The target is the (S)-ureidoglycine aminohydrolase cupin domain-containing protein.

Target sequence: MSGEQAGGQADALRLVAGALTDAPGLALEHEPVAADQVVAGAPTTGYLALDESDAGEIGVWEMSVGAMRDVEVDEVFVVLAGDATVEFESPALAPIELRPGSVVRLEAGMQTVWTVREALRKVFISR

Starting minibinder sequence: QVVNEESKASKILKIVILIVNLLEALHKAGILTEEEFEELMEQVMRFYRHFKRHHHRQQQQQQ

Modelled complex:
């Protein structure tokens, strides 16, 4: 925690009932993908939590052009923008092609390779 | 790429992959039931998610 008051806020991070969040328009700070996680190029990722509760998390995630490997958590996501392929190294599943409007469920422990050809942004809901 | 001075995040990812592979092997061999496999996997990935989120928030606070 920085020097600001952390756990002192009255509320957990929650989306406001009845209010709109413009997920495509949010500014996300990116950081480089760690070198031994990179498969190709020099991708960066960004992340912003929108809602955190006992039921889980809703957030926005983004990846720039490039390829990286990862291990997934349980989540469902909807693609807002971009063009990408997700390959499944484990379990052995056919690759999927992502485009705006794609809806995907990932299970904890899936080992994946993300190859992004146009910067990919998704809204995710994870438990 | 030289892996001589791996970051903490890189070391944690490698360890998580090993644990995931072990759980998958135990499940495939019939040693774990489907329910046991899912519960253990969820626990491992919850810890991994925690480390990822803590590290990311620290970097954002510095910027």
């Amino acid at each position: 925690m920085s020097g600001e008051q952390a756990g002192g806020q009255a509320d957990a991070l929650r989306l406001v009932a009845g209010a709109l969040t413009d997920a495509p328009g949010l500014a996300l700070e990116h950081e480089p993908v760690a070198a031994d996680q990179v498969v190709a190029g020099a991708p960066t990722t960004g992340y912003l939590a929108l809602d955190e509760s006992d039921a889980g998390e809703i957030g926005v995630w983004e990846m720039s052009v490039g390829a990286m490997r990862d291990v997934e958590v349980d989540e469902v996501f909807v693609v807002l923008a971009g063009d990408a392929t997700v390959e499944f190294e484990s379990p052995a599943l056919a690759p999927i092609e992502l485009r705006p409007g794609s809806v995907v469920r990932l299970e904890a422990g899936m080992q994946t390779v993300w190859t992004v050809r146009e910067a990919l942004r998704k809204v995710f809901i994870s438990r | 790429q030289v892996v001589n001075e791996e970051s903490k995040a890189s070391k944690i990812l490698k360890i998580v992959i090993l644990i995931v592979n072990l759980l998958e092997a135990l499940h495939k061999a019939g040693i774990l039931t489907e329910e046991e496999f899912e519960e253990l996997m969820e626990q491992v990935m919850r810890f991994y998610r925690h480390f990822k989120r803590h590290h990311h928030r620290q970097q954002q606070q510095q910027q």

All structures and effects on binding are computed predictions, and none has been tested by experiment.

## Mutant 1

E6K+L13F has a positive predicted effect. The starting binder has no reliable placement on the target, but the mutant settles with F13 against target D36, Q37, R69 and D70. Its K6 only grazes target P32, so the aromatic ring is the likelier contributor, although neither substitution is tested alone. This mutant becomes the parent, the best design so far and the base for further substitutions.

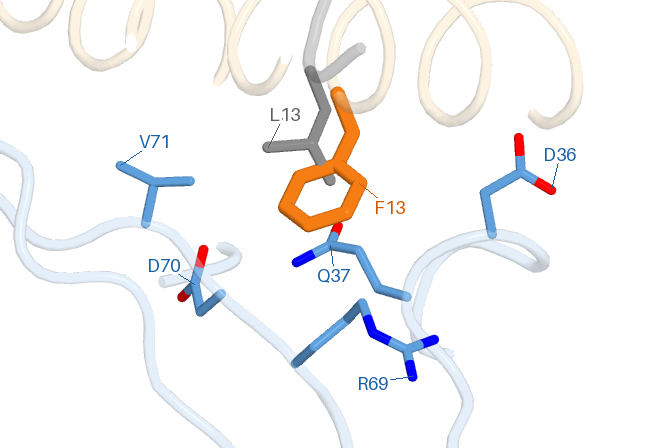
L13F, with the old side chain in gray, the new one in orange and target D36, Q37, R69, D70 and V71 in blue. The close-ups each come from a single predicted structure, whose polar contacts are dashed; the text follows the consensus of the predictions, so the two can differ.

## Mutant 2

For V20N+R53N, the predicted effect is negative. In the parent, V20 rests on target Q111 and R53 forms a salt bridge with target E57. Asparagine offers neither valine's nonpolar surface nor arginine's charge, which may explain why the mutant cannot be placed with confidence. The parent stays.

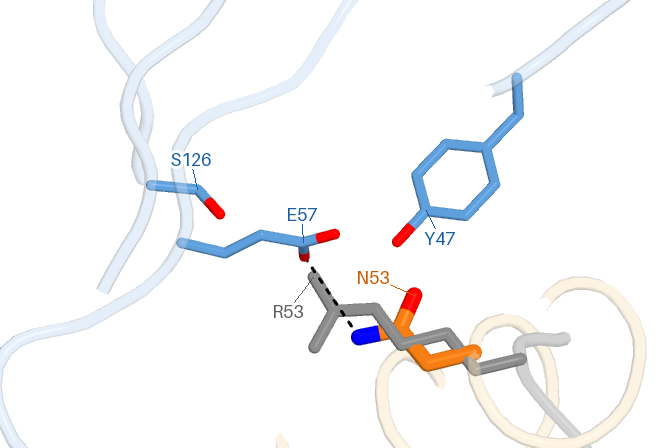
R53N beside target Y47, E57 and S126.

## Mutant 3

The predicted effect of F13N+H55R is negative, and the parent is kept. No dependable binding arrangement emerges. Binder H55 only brushes target E31, so the more plausible cause is trading the broad F13 ring for a small polar amide.

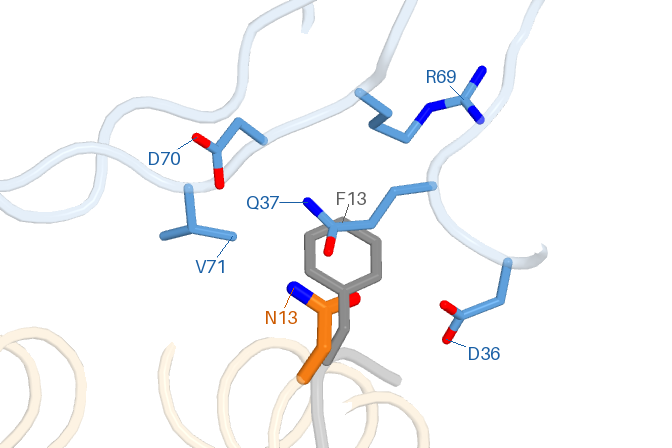
F13N beside target D36, Q37, R69, D70 and V71.

## Mutant 4

N21F+M41R has a strongly negative predicted effect and is discarded. The parent's N21 hydrogen-bonds to target Q111, while its M41 lies against target A108 and G109. Phenylalanine cannot make that bond, and arginine brings charge to a packing site. Either could account for the loss of a reliable placement.

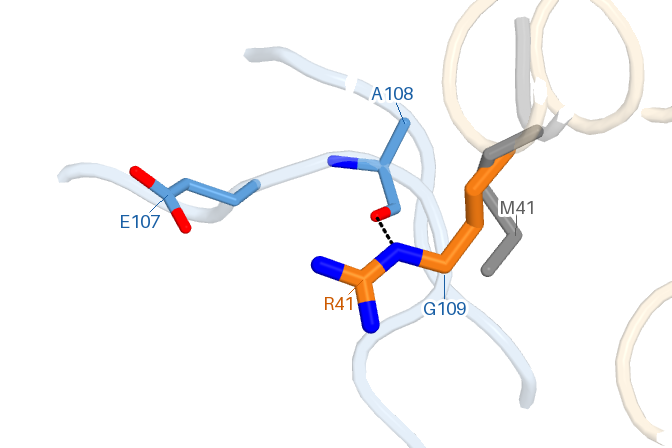
M41R near target E107, A108 and G109.

## Mutant 5

With Y48W+Q60M, the predicted effect is positive, and both substitutions carry forward. Binder Y48 only skims target Q37, D70 and V71, whereas W48 packs against V71 and hydrogen-bonds to its backbone. The indole seems to suit this site by combining a broad surface with an NH donor. Binder M60 also sits more fully against target E29 than glutamine does. Elsewhere, binder V16 and R53 gain packing on target V71 and E57, respectively.

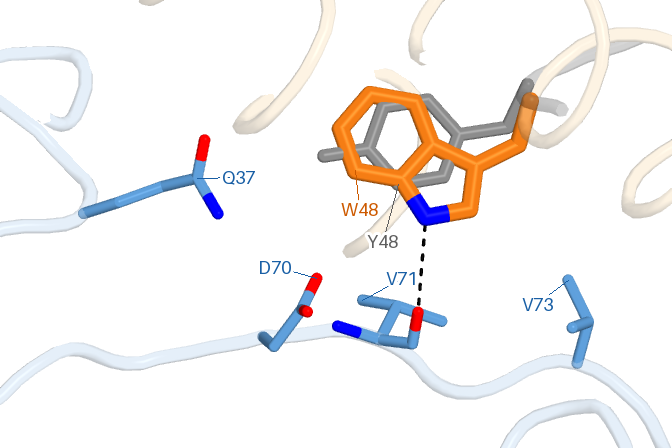
Y48W beside target Q37, D70, V71 and V73.

## Mutant 6

E24K+W48F is roughly neutral in its predicted effect, so the parent stands. Binder K24 keeps glutamate's hydrogen bond to target S90 and adds bonds to target Q111 and the G109 backbone. F48, however, has no lasting target contact, and binder S10 loses its bonds to the backbone of target A35 and D36. Gains and losses may cancel.

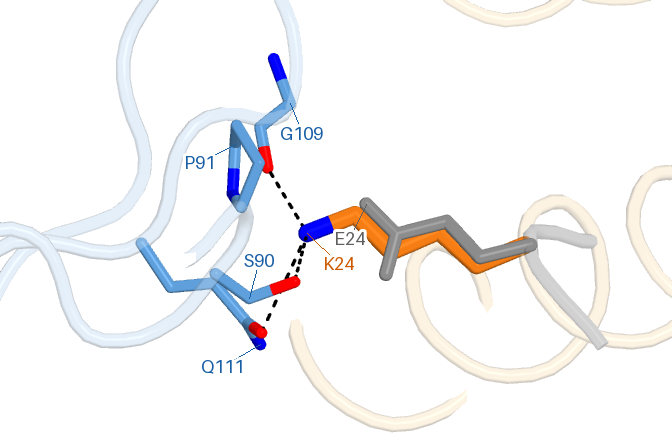
E24K near target S90, P91, G109 and Q111.

## Mutant 7

K6N+E24K gives a positive predicted effect and becomes the parent. Binder K6 has no steady partner, but N6 packs against target A34 and hydrogen-bonds to the backbone of V33 and A35. A short amide, both donor and acceptor, is a natural match for exposed backbone. Binder K24 again keeps the bond to target S90 and reaches the G109 backbone, now with W48 retained. The individual contributions remain unresolved.

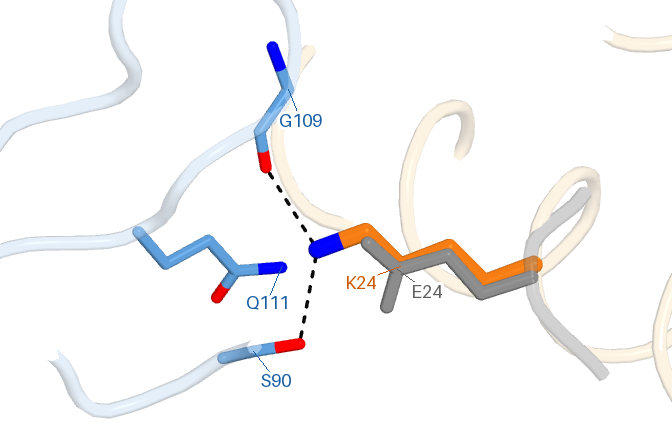
E24K beside target S90, G109 and Q111.

## Mutant 8

The predicted effect of N21Y+H56Y is negative, leaving the parent in place. Binder Y56 keeps histidine's packing on target E31, adds packing on Y47 and hydrogen-bonds to target T45. Yet binder Y21 loses asparagine's bond to target Q111, and binder V16, M41 and M45 lose packing contacts. These losses appear to outweigh the gains.

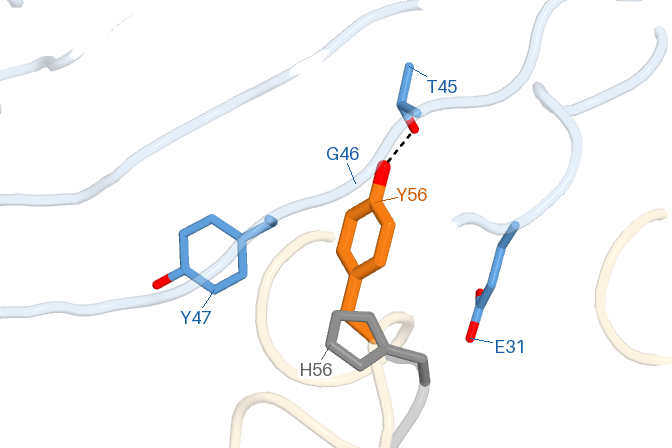
H56Y near target E31, T45, G46 and Y47.

## Mutant 9

F13S+V16W+H56R is rejected, with a strongly negative predicted effect. The binder no longer finds a convincing position. Serine removes the F13 ring, tryptophan may crowd target V71 where valine fits, and arginine replaces a histidine resting on target E31. The damage cannot be assigned to any one substitution.

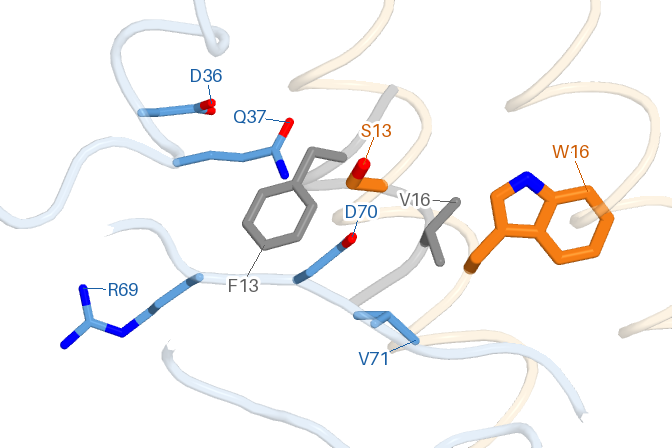
F13S+V16W beside target D36, Q37, R69, D70 and V71.

## Mutant 10

A large negative effect is predicted for I17P+W48L, and neither is kept. Both new residues still touch target V71, but P17 loses isoleucine's packing on target Q111, and L48 cannot make tryptophan's hydrogen bond. Proline may also distort the binder's first helix, consistent with contacts lost at its N6, K14 and K24.

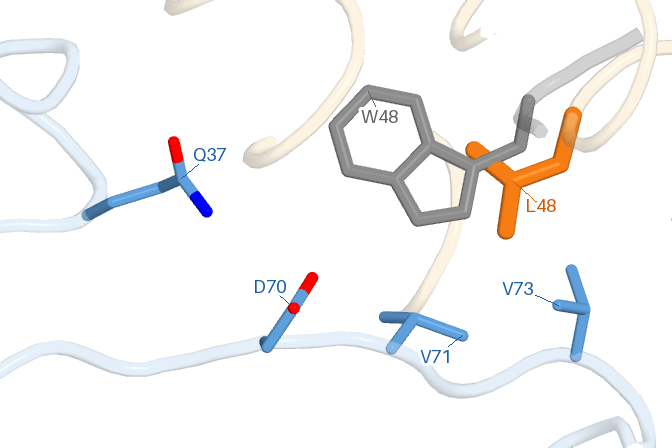
W48L near target Q37, D70, V71 and V73.

## Mutant 11

For F13L+R53E, the predicted effect is strongly negative, so the parent remains. The mutant has no trustworthy placement. The parent's R53 lies against target Y47 and F124 and pairs with target E57, which glutamate would probably repel. Leucine, meanwhile, lacks the flat surface that binder F13 presents.

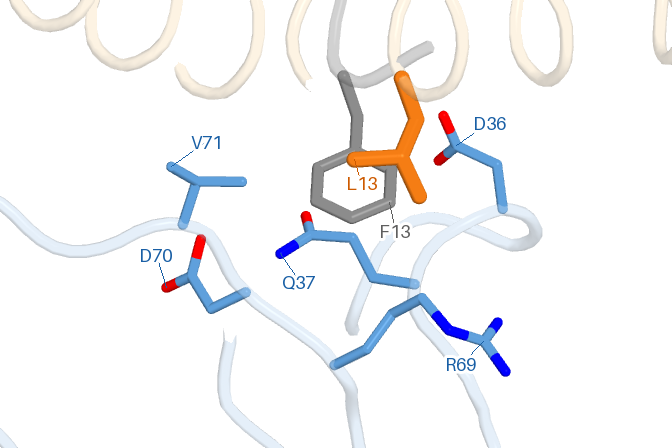
F13L beside target D36, Q37, R69, D70 and V71.

## Mutant 12

K14H+N21Y has a strongly negative predicted effect and is dropped. Binder K14 forms a salt bridge with target D36, which the shorter, mostly neutral histidine hardly reaches. Binder Y21 again forfeits the bond to target Q111. New contacts, including a salt bridge from binder R57 to target E52, apparently fail to compensate.

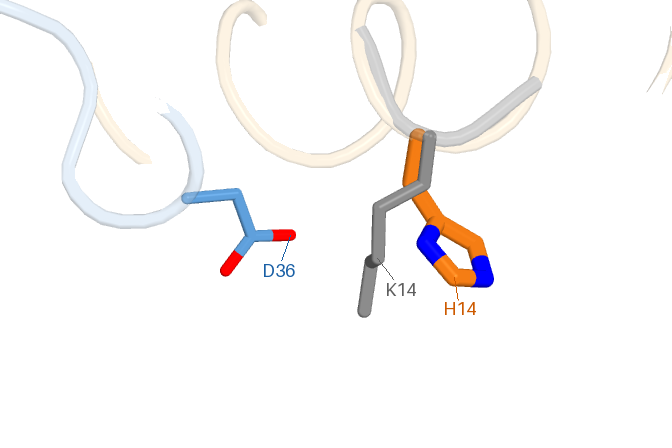
K14H next to target D36.

## Mutant 13

The predicted effect of K24Y+K52G+Q59I is strongly negative, and the parent is unchanged. Binder Y24 keeps the bond to target G109 but loses the one to S90. G52 gives up lysine's salt bridge to target D70 and its bond to the V71 backbone, and glycine may weaken the helix. Binder position 59 only exchanges a glancing contact with target E31 for one with A49. The binder shifts, and its R53 parts from target Y47 and E57.

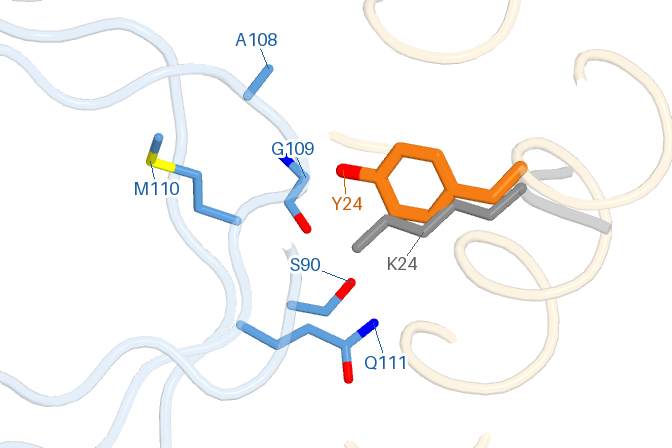
K24Y near target S90, A108, G109, M110 and Q111.

## Mutant 14

M45N+R49E+R53L brings a large negative predicted effect and is set aside. In the parent, M45 covers target V71, V73 and A108, while R49 rests on target V73 and bonds to the R127 backbone. The mutant cannot be placed reliably, plausibly because it makes a hydrophobic contact polar and removes positive charge, including R53, beside an acidic target.

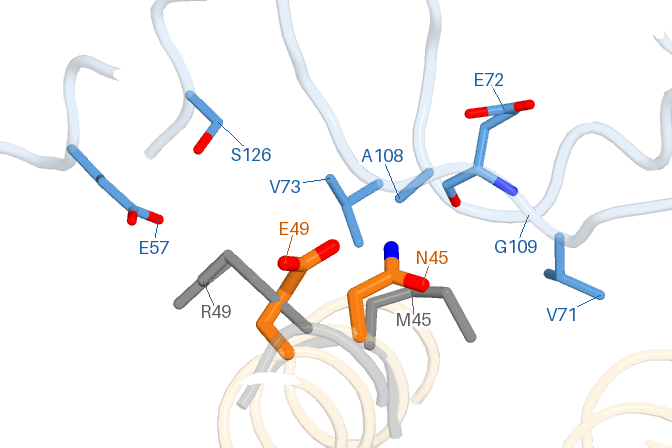
M45N+R49E, laid onto the parent's pose, near target E57, V71, V73, A108 and S126.

## Mutant 15

With S10M+N21Q, the predicted effect is strongly negative, and the parent holds. Binder M10 still touches target D36 but lacks serine's bonds to the A35 and D36 backbone, and nearby binder N6 loses contacts too. Binder Q21 retains an amide yet loses the bond to target Q111, suggesting that length matters as well as polarity.

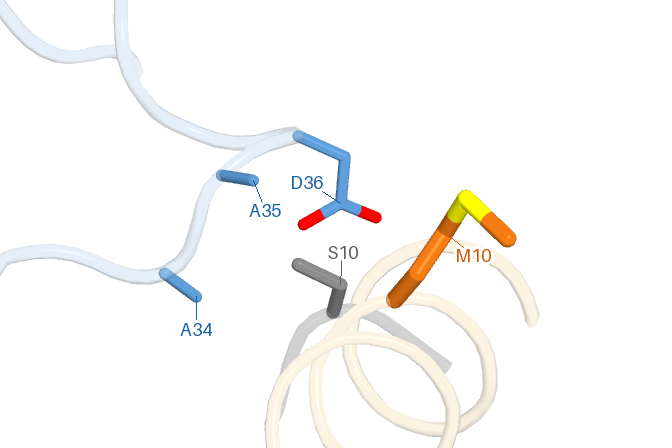
S10M beside target A34, A35 and D36.

## Mutant 16

K14R+H55Y+Q59M has a strongly positive predicted effect and becomes the parent. Binder R14 preserves the salt bridge with target D36. Y55 exchanges histidine's hydrogen bond to target E31 for packing there and a bond to the P32 backbone. M59 lies against both target residues, where glutamine only grazes E31. Binder W48 also gains a bond to target D70, though binder V16 leaves V71. Fuller coverage of the target's E31–P32 loop is a plausible reason for the joint gain.

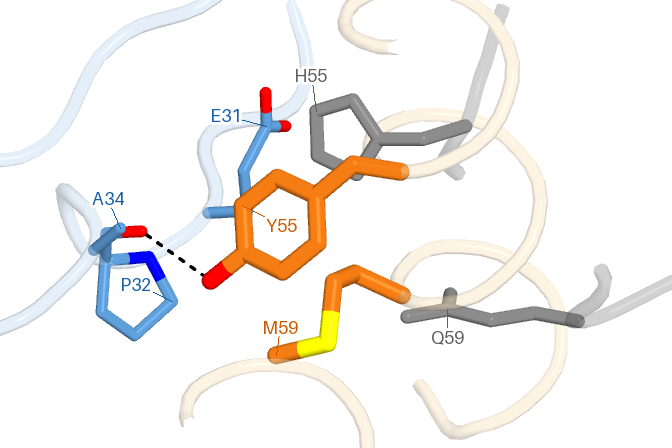
H55Y+Q59M near target E31, P32 and A34.

## Mutant 17

For F13L+Y55F, the predicted effect is strongly negative. Of phenylalanine's target partners, binder L13 keeps only Q37. F55 lacks the hydroxyl for bonding to target P32 and makes no stable contact. Binder N6 also loses its hold on target V33 to A35, suggesting that even conservative substitutions can loosen neighboring contacts. The parent is retained.

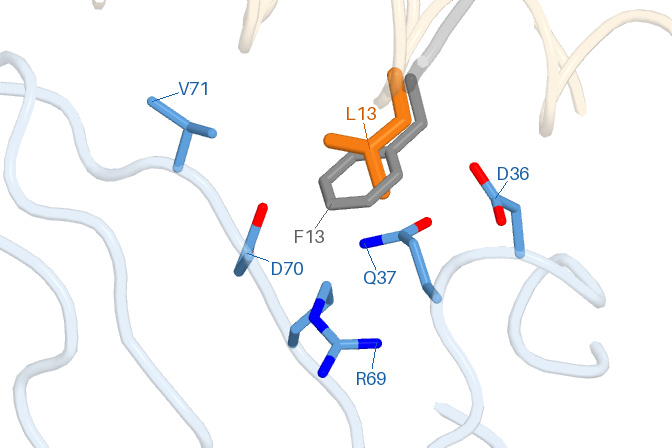
F13L near target D36, Q37, R69, D70 and V71.

## What the target wants

The best design is mutant 16, predicted to be far better than the start, from which it differs by E6N+L13F+K14R+E24K+Y48W+H55Y+Q59M+Q60M.

Final sequence: QVVNENSKASKIFRIVILIVNLLKALHKAGILTEEEFEELMEQVMRFWRHFKRHYHRQMMQQQ

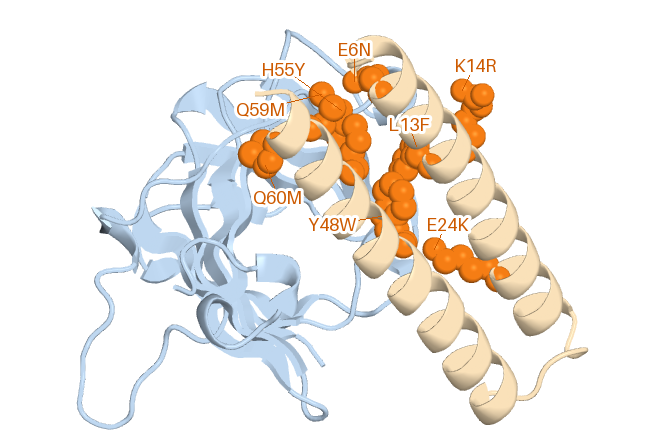
The final complex, with the target in pale blue, the binder in pale orange and side chains that differ from the start as orange spheres.

On the binder's first helix, the predictions favor an aromatic F13 against target D36, Q37, R69 and D70, with hydrophobic I17 on target V71. Short polar side chains supply hydrogen bonds: N6 and S10 to the target backbone between V33 and D36, and N21 to target Q111. A positive residue at 14 pairs with target D36, and K24 reaches target S90 and G109.

On the second helix, they favor nonpolar M41 and M45 over the target patch of V71, V73, A108 and G109, with W48 both packing and hydrogen-bonding nearby. Positive K52 meets target D70, R53 meets target E52 and E57, and R49 bonds to target S126. The rings and flexible chains of binder Y55, H56, M59 and M60 cover the target loop from E29 to P32.

The predictions argue against shrinking binder F13, lengthening S10 or N21, stripping hydrogen-bond donors from 48 or 55, removing positive charges that face acidic residues, and putting proline or glycine inside the helices. Because every mutant combines substitutions, these preferences are inferences about individual positions.